User: What is the target here?

Model: It is an MCpol domain-containing protein from Streptomyces, possibly just one domain. The site is mostly helical, with a hydrophobic patch bordered by charged residues.

User: The target sequence is: MPFAIIDGDDIGNKVESFILANDVANFIESSRRINFELEGLATRMKELPGVSLVHAGGDSLLIEMEDEAVGLVVEVVNMEQKPGSLTFSAGIGSTLRRSFMALRMAKSSGKCRVVRFEEERE

The starting nanobody is: ELQLVESGGGLVQAGGSLTVSCAASGFTFSDYSMGWSRQAPGKERELVAWINRRGSTYYEDTVKGRFTISRDNAKNTLYLQMNSLKPEDTAMYYCARSGKKNGGLEYWGQGTQVTVSG

Predicted starting complex, target first:
Amino acid sequence: MPFAIIDGDDIGNKVESFILANDVANFIESSRRINFELEGLATRMKELPGVSLVHAGGDSLLIEMEDEAVGLVVEVVNMEQKPGSLTFSAGIGSTLRRSFMALRMAKSSGKCRVVRFEEERE
Amino acid sequence: ELQLVESGGGLVQAGGSLTVSCAASGFTFSDYSMGWSRQAPGKERELVAWINRRGSTYYEDTVKGRFTISRDNAKNTLYLQMNSLKPEDTAMYYCARSGKKNGGLEYWGQGTQVTVSG
């Protein structure tokens, strides 16, 4: 079963300006909004047929999927992208290691995208 | 070559029903996940409904309970039955196929316009 690691982009950067300005109220509100969006994504992933949420922690989710569900996961991650607010990078692979390598490629390639590590075989 | 041809769009009154169809050719239809996406003027394309090879479905929240995706593998045809239509459902509706047997949706047809008035 393929894995996906889904990670929020630039989470630290989004709240640092409030910290530097001593803006406690906006820091709290921004942090709660980020957590709400991550929890919402986790809930949505659990609703997808053929998808299991393996772990949700910090700024990331680890899911396991049936092969047929990979396309749906890609579409849902892309639907949840909010450029200018919160975006996600994801790596998909046949093993946990390959999914992590794909995630690193997504992050280094500009973020806000899903990268699939494994090559298709006919 | 791969072809996806949508049909059945049109003008319908709010609260009405409409079925759009997608005729598929050039590939083994039963081997692929399929979906419907829509794009309203000035908006991003969004997934409406999805169906895998075994008939498992997923629906976007605003259409759940009103829209039904189905497939007829013998006729190589994908359907979207739309009930209780609202003006915000107005969009170009695109049939989509996965790019690989288990990949993301990558191929789209030309679309069929659905316009909901009232």
């Amino acid at each position: 079963m393929p894995f996906a690691i889904i990670d929020g982009d630039d989470i630290g950067n989004k709240v640092e300006s409030f910290i530097l300005a001593n803006d406690v109220a906006n820091f709290i509100e921004s942090s709660r909004r980020i957590n709400f969006e991550l929890e919402g994504l986790a809930t949505r992933m659990k609703e997808l047929p053929g998808v299991s949420l393996v772990h949700a922690g910090g700024d990331s989710l680890l899911i396991e999927m049936e092969d047929e569900a990979v396309g749906l996961v890609v579409e849902v991650v892309n639907m949840e992208q909010k450029p200018g607010s919160l975006t996600f990078s994801a790596g998909i692979g046949s093993t946990l290691r390959r999914s992590f390598m794909a995630l690193r490629m997504a992050k280094s390639s500009g973020k806000c995208r899903v990268v699939r590590f494994e090559e298709e075989r006919e | 070559e791969l072809q996806l041809v949508e049909s059945g769009g049109g003008l319908v009154q709010a609260g009405g029903s409409l079925t759009v169809s997608c005729a598929a050719s050039g590939f083994t239809f039963s081997d692929y996940s399929m979906g419907w996406s829509r794009q309203a003027p000035g908006k991003e394309r969004e997934l409406v409904a999805w169906i895998n090879r075994r008939g498992s479905t997923y629906y976007e929240d605003t259409v759940k309970g009103r829209f039904t995706i189905s497939r007829d593998n013998a006729k190589n045809t994908l359907y979207l039955q739309m009930n209780s239509l609202k003006p915000e459902d107005t969009a170009m509706y695109y049939c989509a196929r996965s790019g690989k047997k288990n990949g993301g949706l990558e191929y789209w047809g030309q679309g069929t316009q659905v316009t909901v008035s009232g």

How should I read the results?

Model: Every structure and outcome comes from a prediction model, and no binding has been measured. Changes are always in the binder, and numbering is sequential along each chain.

User: What's the likely effect of R53H with S56Y?

Model: In CDR2, Arg53 forms a salt bridge with target Glu68, and Ser56 rests against target Pro49. Binding likely falls. The mutant cannot be placed reliably; mostly neutral histidine may be a poor partner for glutamate.

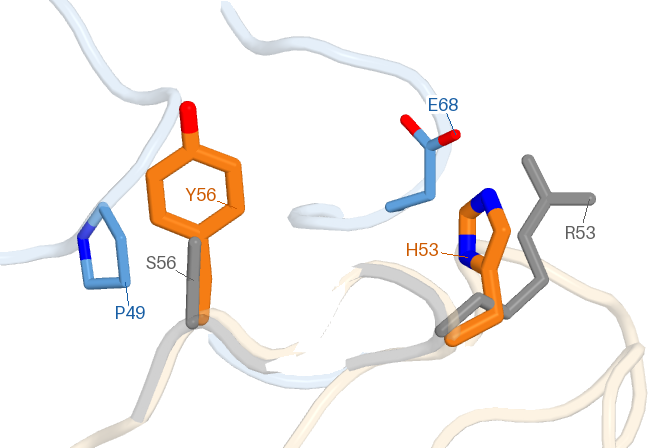
R53H and S56Y are overlaid near target Pro49 and Glu68, with old side chains gray, new ones orange and target residues blue. Dashes in these pictures mark polar contacts in a single prediction; the text goes by what most predictions agree on, which may be fewer bonds.

User: Is binding lost with R54K and Y58W?

Model: In CDR2, Arg54 pairs with target Glu66 and Glu68, while Tyr58 hydrogen-bonds to target Arg44 and touches Leu48, Leu72 and Val76. No, a gain is predicted, and this becomes the running best. Lys54 has no lasting contact, but Trp58 trades Arg44 for Pro49, perhaps covering the hydrophobic patch better.

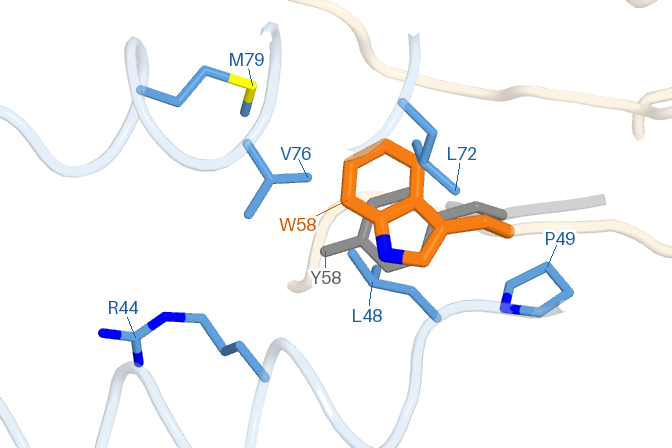
Y58W is shown with target Arg44, Leu48, Pro49, Leu72, Val76 and Met79.

User: Is R53K with W58F better, worse or a tie?

Model: Arg53 pairs with target Glu68, and Trp58 covers the patch. The prediction is worse. Lys53 loses the salt bridge and Phe58 reaches only target Leu48 and Leu72, so both may be too short, despite some new contacts elsewhere.

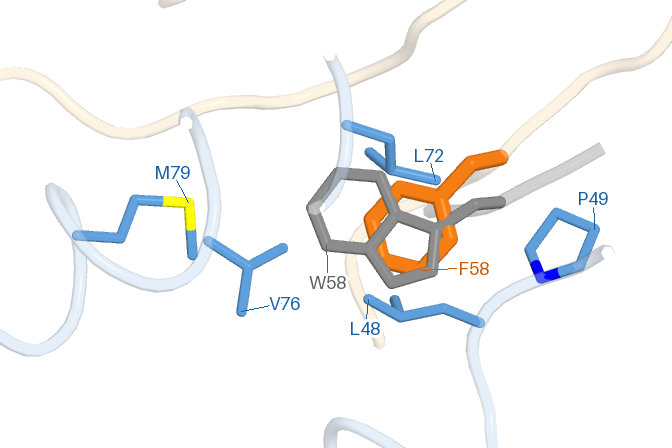
W58F is shown with target Leu48, Pro49, Leu72 and Val76.

User: What should S56D with S98Q do?

Model: Ser56 grazes target Pro49, and Ser98 in CDR3 has no regular partner. Binding likely improves, and both changes carry forward. The binder shifts position, but neither new residue holds a contact that explains the gain.

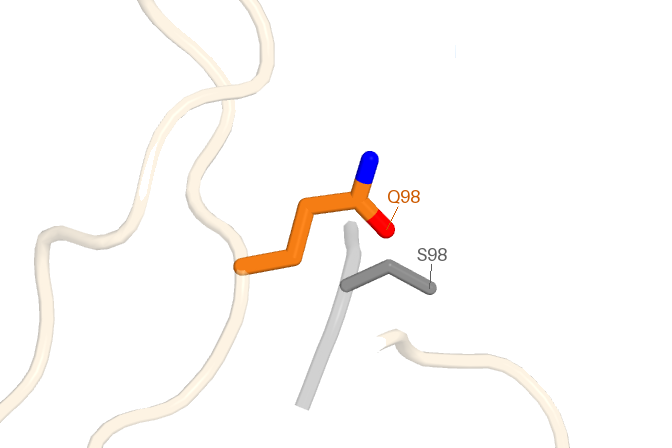
S98Q is shown with no target residue close enough to draw.

User: Does W58Y cost binding?

Model: Trp58 now lies against target Leu48, Leu72 and Met79. Yes, predicted binding declines. Tyr58 regains the Arg44 hydrogen bond and touches Val76 instead of Met79, suggesting that tryptophan's broad ring is worth more than that bond.

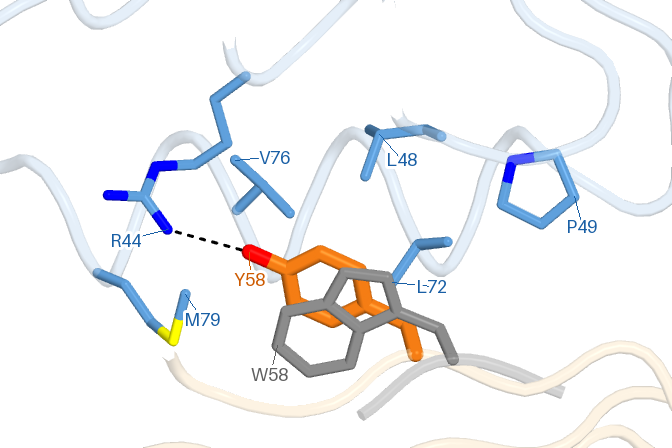
W58Y is shown with target Arg44, Leu48, Leu72, Val76 and Met79.

User: How would you tag K54Y with G99T?

Model: Lys54 now pairs with target Glu66 and touches Glu68; Gly99 in CDR3 has no stable contact. The mutant is predicted to be far worse, with no dependable placement. Lost charge or a stiffer loop could be responsible.

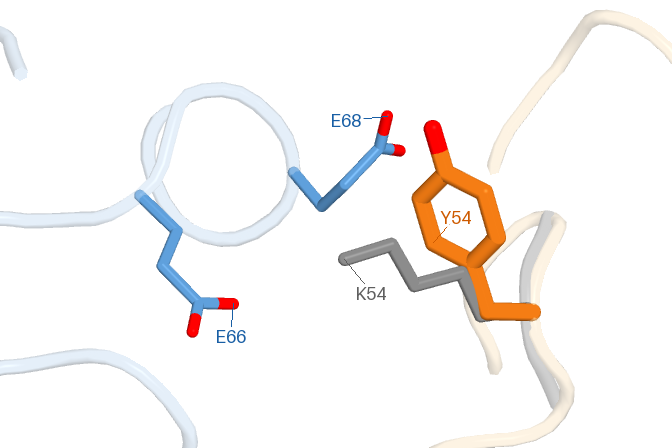
K54Y is overlaid near target Glu66 and Glu68.

User: What's the likely effect of R53N with W58V?

Model: Arg53 holds target Glu68, and Trp58 spans target Leu48, Leu72 and Met79. A large loss is likely. No clear arrangement emerges, plausibly because a positive charge and much hydrophobic surface disappear together.

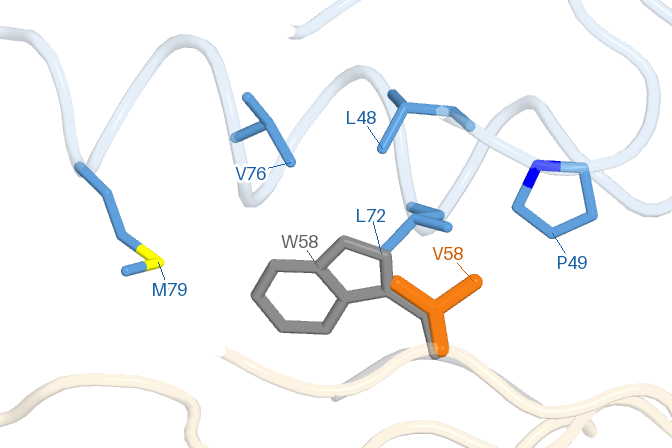
W58V is overlaid near target Leu48, Leu72 and Met79.

User: Is binding lost with W58L and N102F?

Model: Trp58 covers the patch, while Asn102 in CDR3 touches target Val74 and hydrogen-bonds to the Val114 backbone. Yes, predicted binding drops sharply. The complex is uncertain, but leucine offers less surface and phenylalanine's side chain cannot make that bond, so either may contribute.

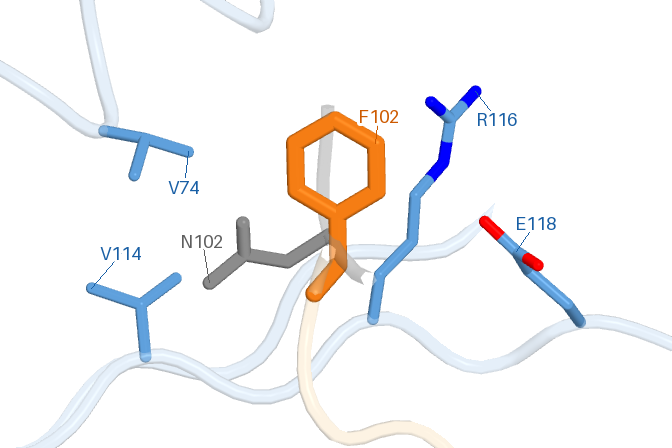
N102F is shown with target Val74, Val114, Arg116 and Glu118.

User: Is K54N better, worse or a tie?

Model: Lys54 meets target Glu66 and Glu68. The prediction is worse. Asn54 engages neither, suggesting that positive charge helps here, and a new salt bridge from binder Lys64 to target Glu47 apparently cannot compensate.

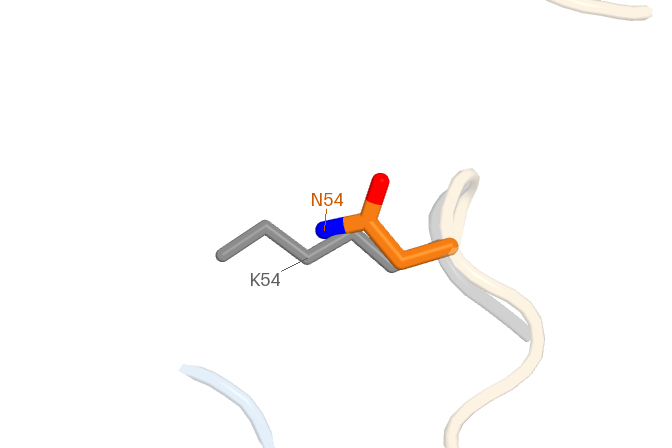
K54N is overlaid with no target residue close enough to draw.

User: What should R53K with L105Y do?

Model: Arg53 pairs with target Glu68; Leu105 in CDR3 meets target Glu75 through packing and a backbone hydrogen bond. Binding likely falls steeply. Lys53 touches Glu68 without a salt bridge, while Tyr105 contacts target Gly71 and Glu75 and bonds to the Leu72 backbone instead. The lost charge pair may outweigh these additions.

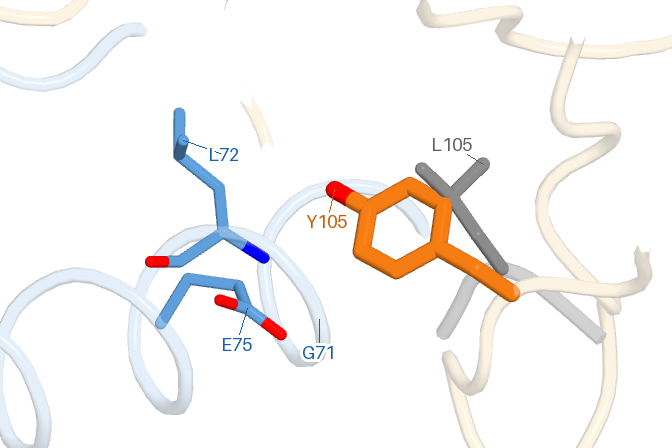
L105Y is overlaid near target Gly71, Leu72 and Glu75.

User: Does W50Y with K100R cost binding?

Model: Trp50 in CDR2 touches target Leu72, and Lys100 in CDR3 has no consistent partner. No, predicted binding is about the same, so the running best stays. Tyr50 adds target Gly71 and a hydrogen bond to the Leu72 backbone, perhaps offsetting its smaller ring. Arg100 only brushes target Glu122.

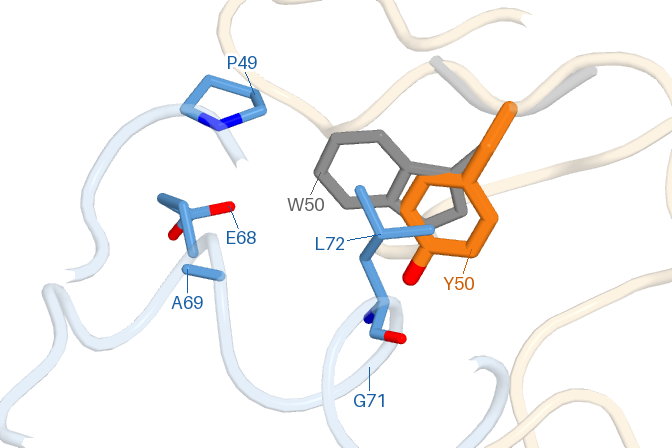
W50Y is shown with target Pro49, Gly71 and Leu72.

User: How would you tag W58S with G104N?

Model: Trp58 covers the patch, and Gly104 in CDR3 skims target Gly71, Val74 and Glu75. The prediction is far worse, without a trustworthy complex. Serine probably leaves the patch bare, and asparagine may crowd the helix.

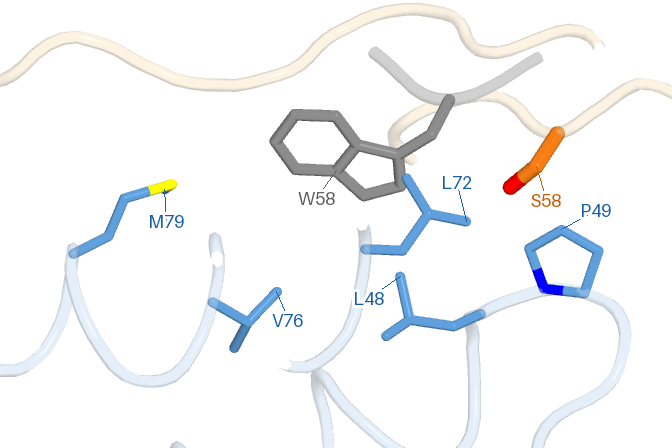
W58S is shown with target Leu48, Leu72 and Met79.

User: What's the likely effect of K100Y with L105Y?

Model: Lys100 lacks a firm contact, and Leu105 sits against target Glu75. Binding likely weakens. Tyr100 grazes target Arg116, while Tyr105 adds target Gly71 but loses the backbone bond to Glu75. That loss may matter more than contacts gained elsewhere.

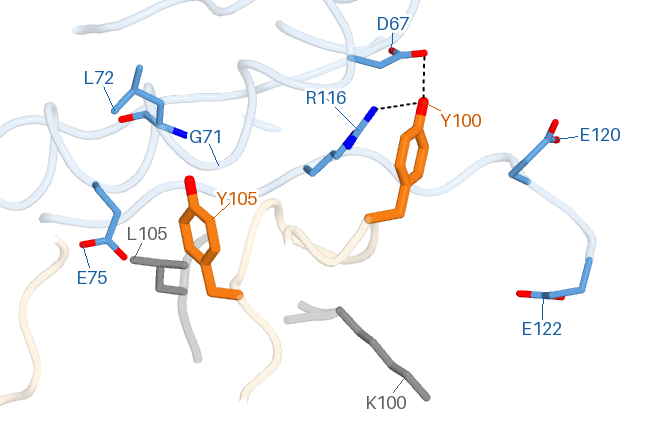
K100Y and L105Y are shown with target Gly71, Glu75, Arg116 and Glu122.

User: Is binding lost with R53N and K100R?

Model: Arg53 pairs with target Glu68, while Lys100 remains unengaged. Yes, a large decline is predicted, with no reliable placement. Since K100R also appears in a tied mutant, losing Arg53 is the likelier cause.

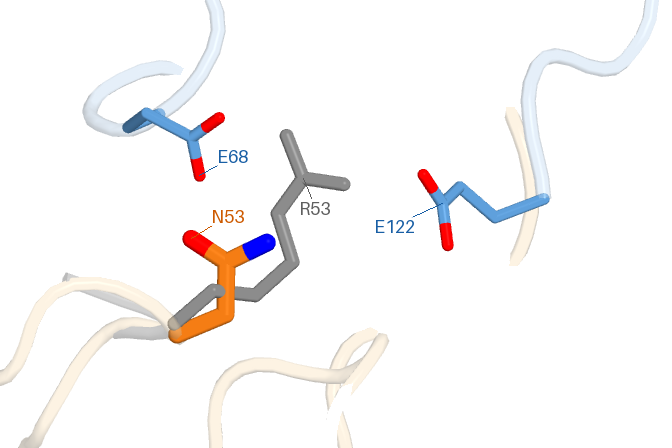
R53N is overlaid with target Glu68 and Glu122 in view.

User: Is R53Y with G104Y better, worse or a tie?

Model: Arg53 holds target Glu68, and Gly104 lies close to the target helix. The prediction is far worse, and the geometry is unresolved. One tyrosine removes a charge, and the other may not fit where glycine does.

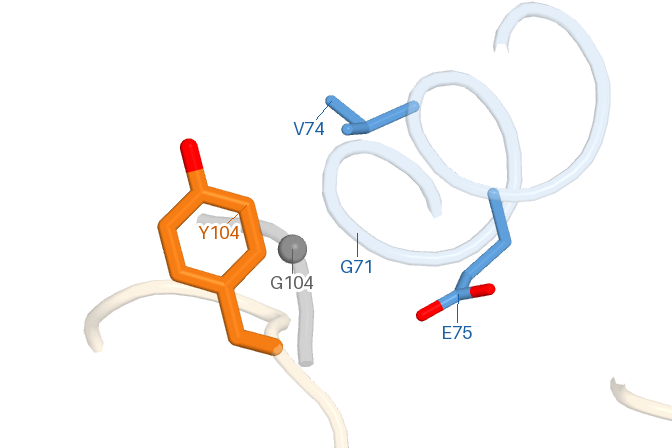
G104Y is shown with target Gly71, Val74 and Glu75.

User: What should S33A do?

Model: Ser33 in CDR1 just reaches target Glu68. Binding likely improves, making this the running best. Ala33 settles against Glu68, binder Glu60 meets target Met79, and binder Lys100 forms a salt bridge with target Glu122. Dropping the hydroxyl may allow a closer fit.

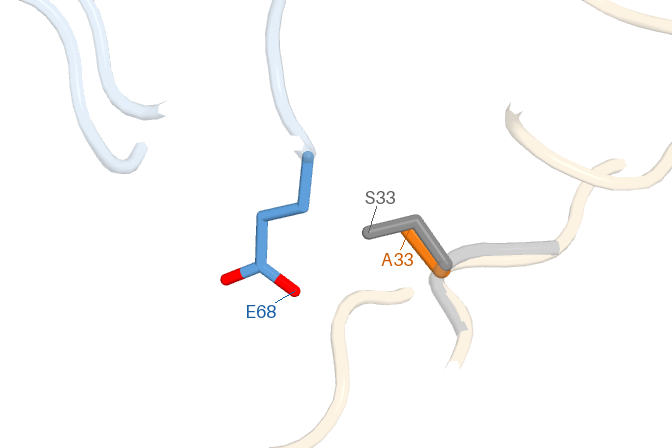
S33A is overlaid near target Glu68.

User: Does D56Y with K100R cost binding?

Model: Asp56 now touches target Pro49, and Lys100 pairs with target Glu122. Yes, predicted binding falls sharply. Tyr56 meets target Met79 instead, and Arg100 loses the salt bridge. The bulky ring may disturb how the binder sits.

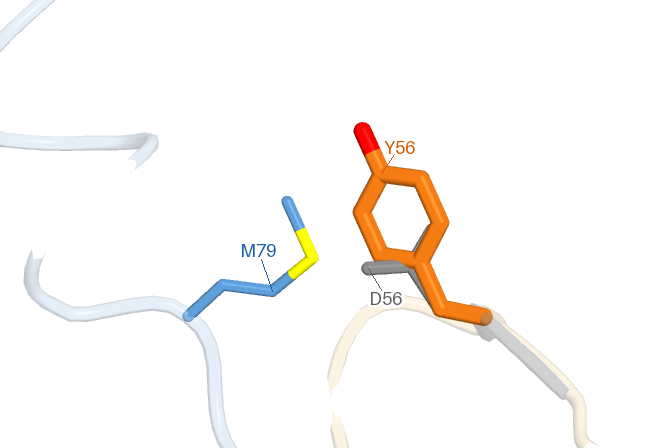
D56Y is overlaid near target Met79.

User: How would you tag W50Y alone?

Model: Trp50 now contacts target Pro49, Ala69 and Leu72. The prediction is worse. Tyr50 touches target Gly71 and Leu72, and the binder shifts, costing its Ala33, Asn52 and Arg53 contacts with target Glu68 while adding others. Given the earlier tie alongside K100R, tryptophan's advantage may depend on its surroundings.

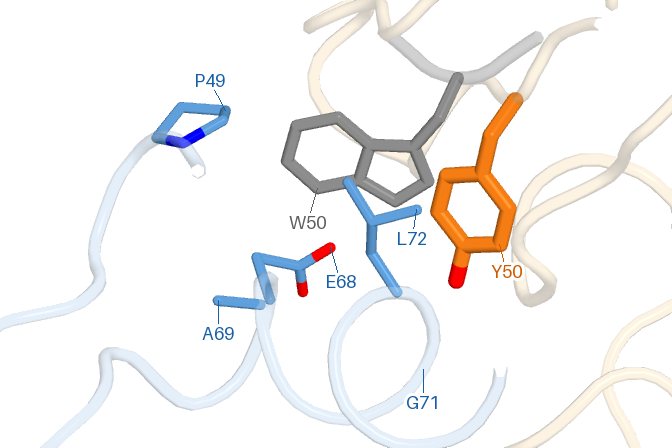
W50Y is shown with target Pro49, Glu68, Ala69, Gly71 and Leu72.

User: Which design ranks highest overall?

Model: The mutant carrying S33A, R54K, S56D, Y58W and S98Q has a confidently modelled interface and is predicted to bind far better than the start.

Its sequence is: ELQLVESGGGLVQAGGSLTVSCAASGFTFSDYAMGWSRQAPGKERELVAWINRKGDTWYEDTVKGRFTISRDNAKNTLYLQMNSLKPEDTAMYYCARQGKKNGGLEYWGQGTQVTVSG

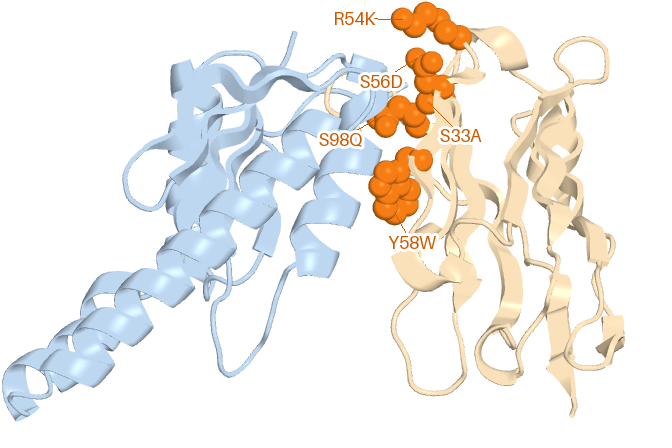
The whole complex shows the target in pale blue, the binder in pale orange and the changed side chains as orange spheres.

User: What does this target want from a binder?

Model: The predictions favor broad aromatic rings on the hydrophobic patch: binder Trp58 over target Leu48, Leu72, Val76 and Met79, and binder Trp50 over target Pro49, Ala69 and Leu72. Around target Glu66 and Glu68, they favor a binder with small Ala33, positive charge at 54 and Arg53, although Arg53 is only ever replaced alongside another change. Asp56 and Gln98 help as a pair. At the rim, binder Asp61, Lys100 and Glu106 form modelled salt bridges with target Arg44, Glu122 and Arg121, respectively.

The predictions argue against shrinking Trp58 or neutralizing Lys54. Less certainly, because the changes come in pairs, they also disfavor replacing Arg53, enlarging Gly99 or Gly104, and putting aromatic rings at binder positions 56, 102 or 105.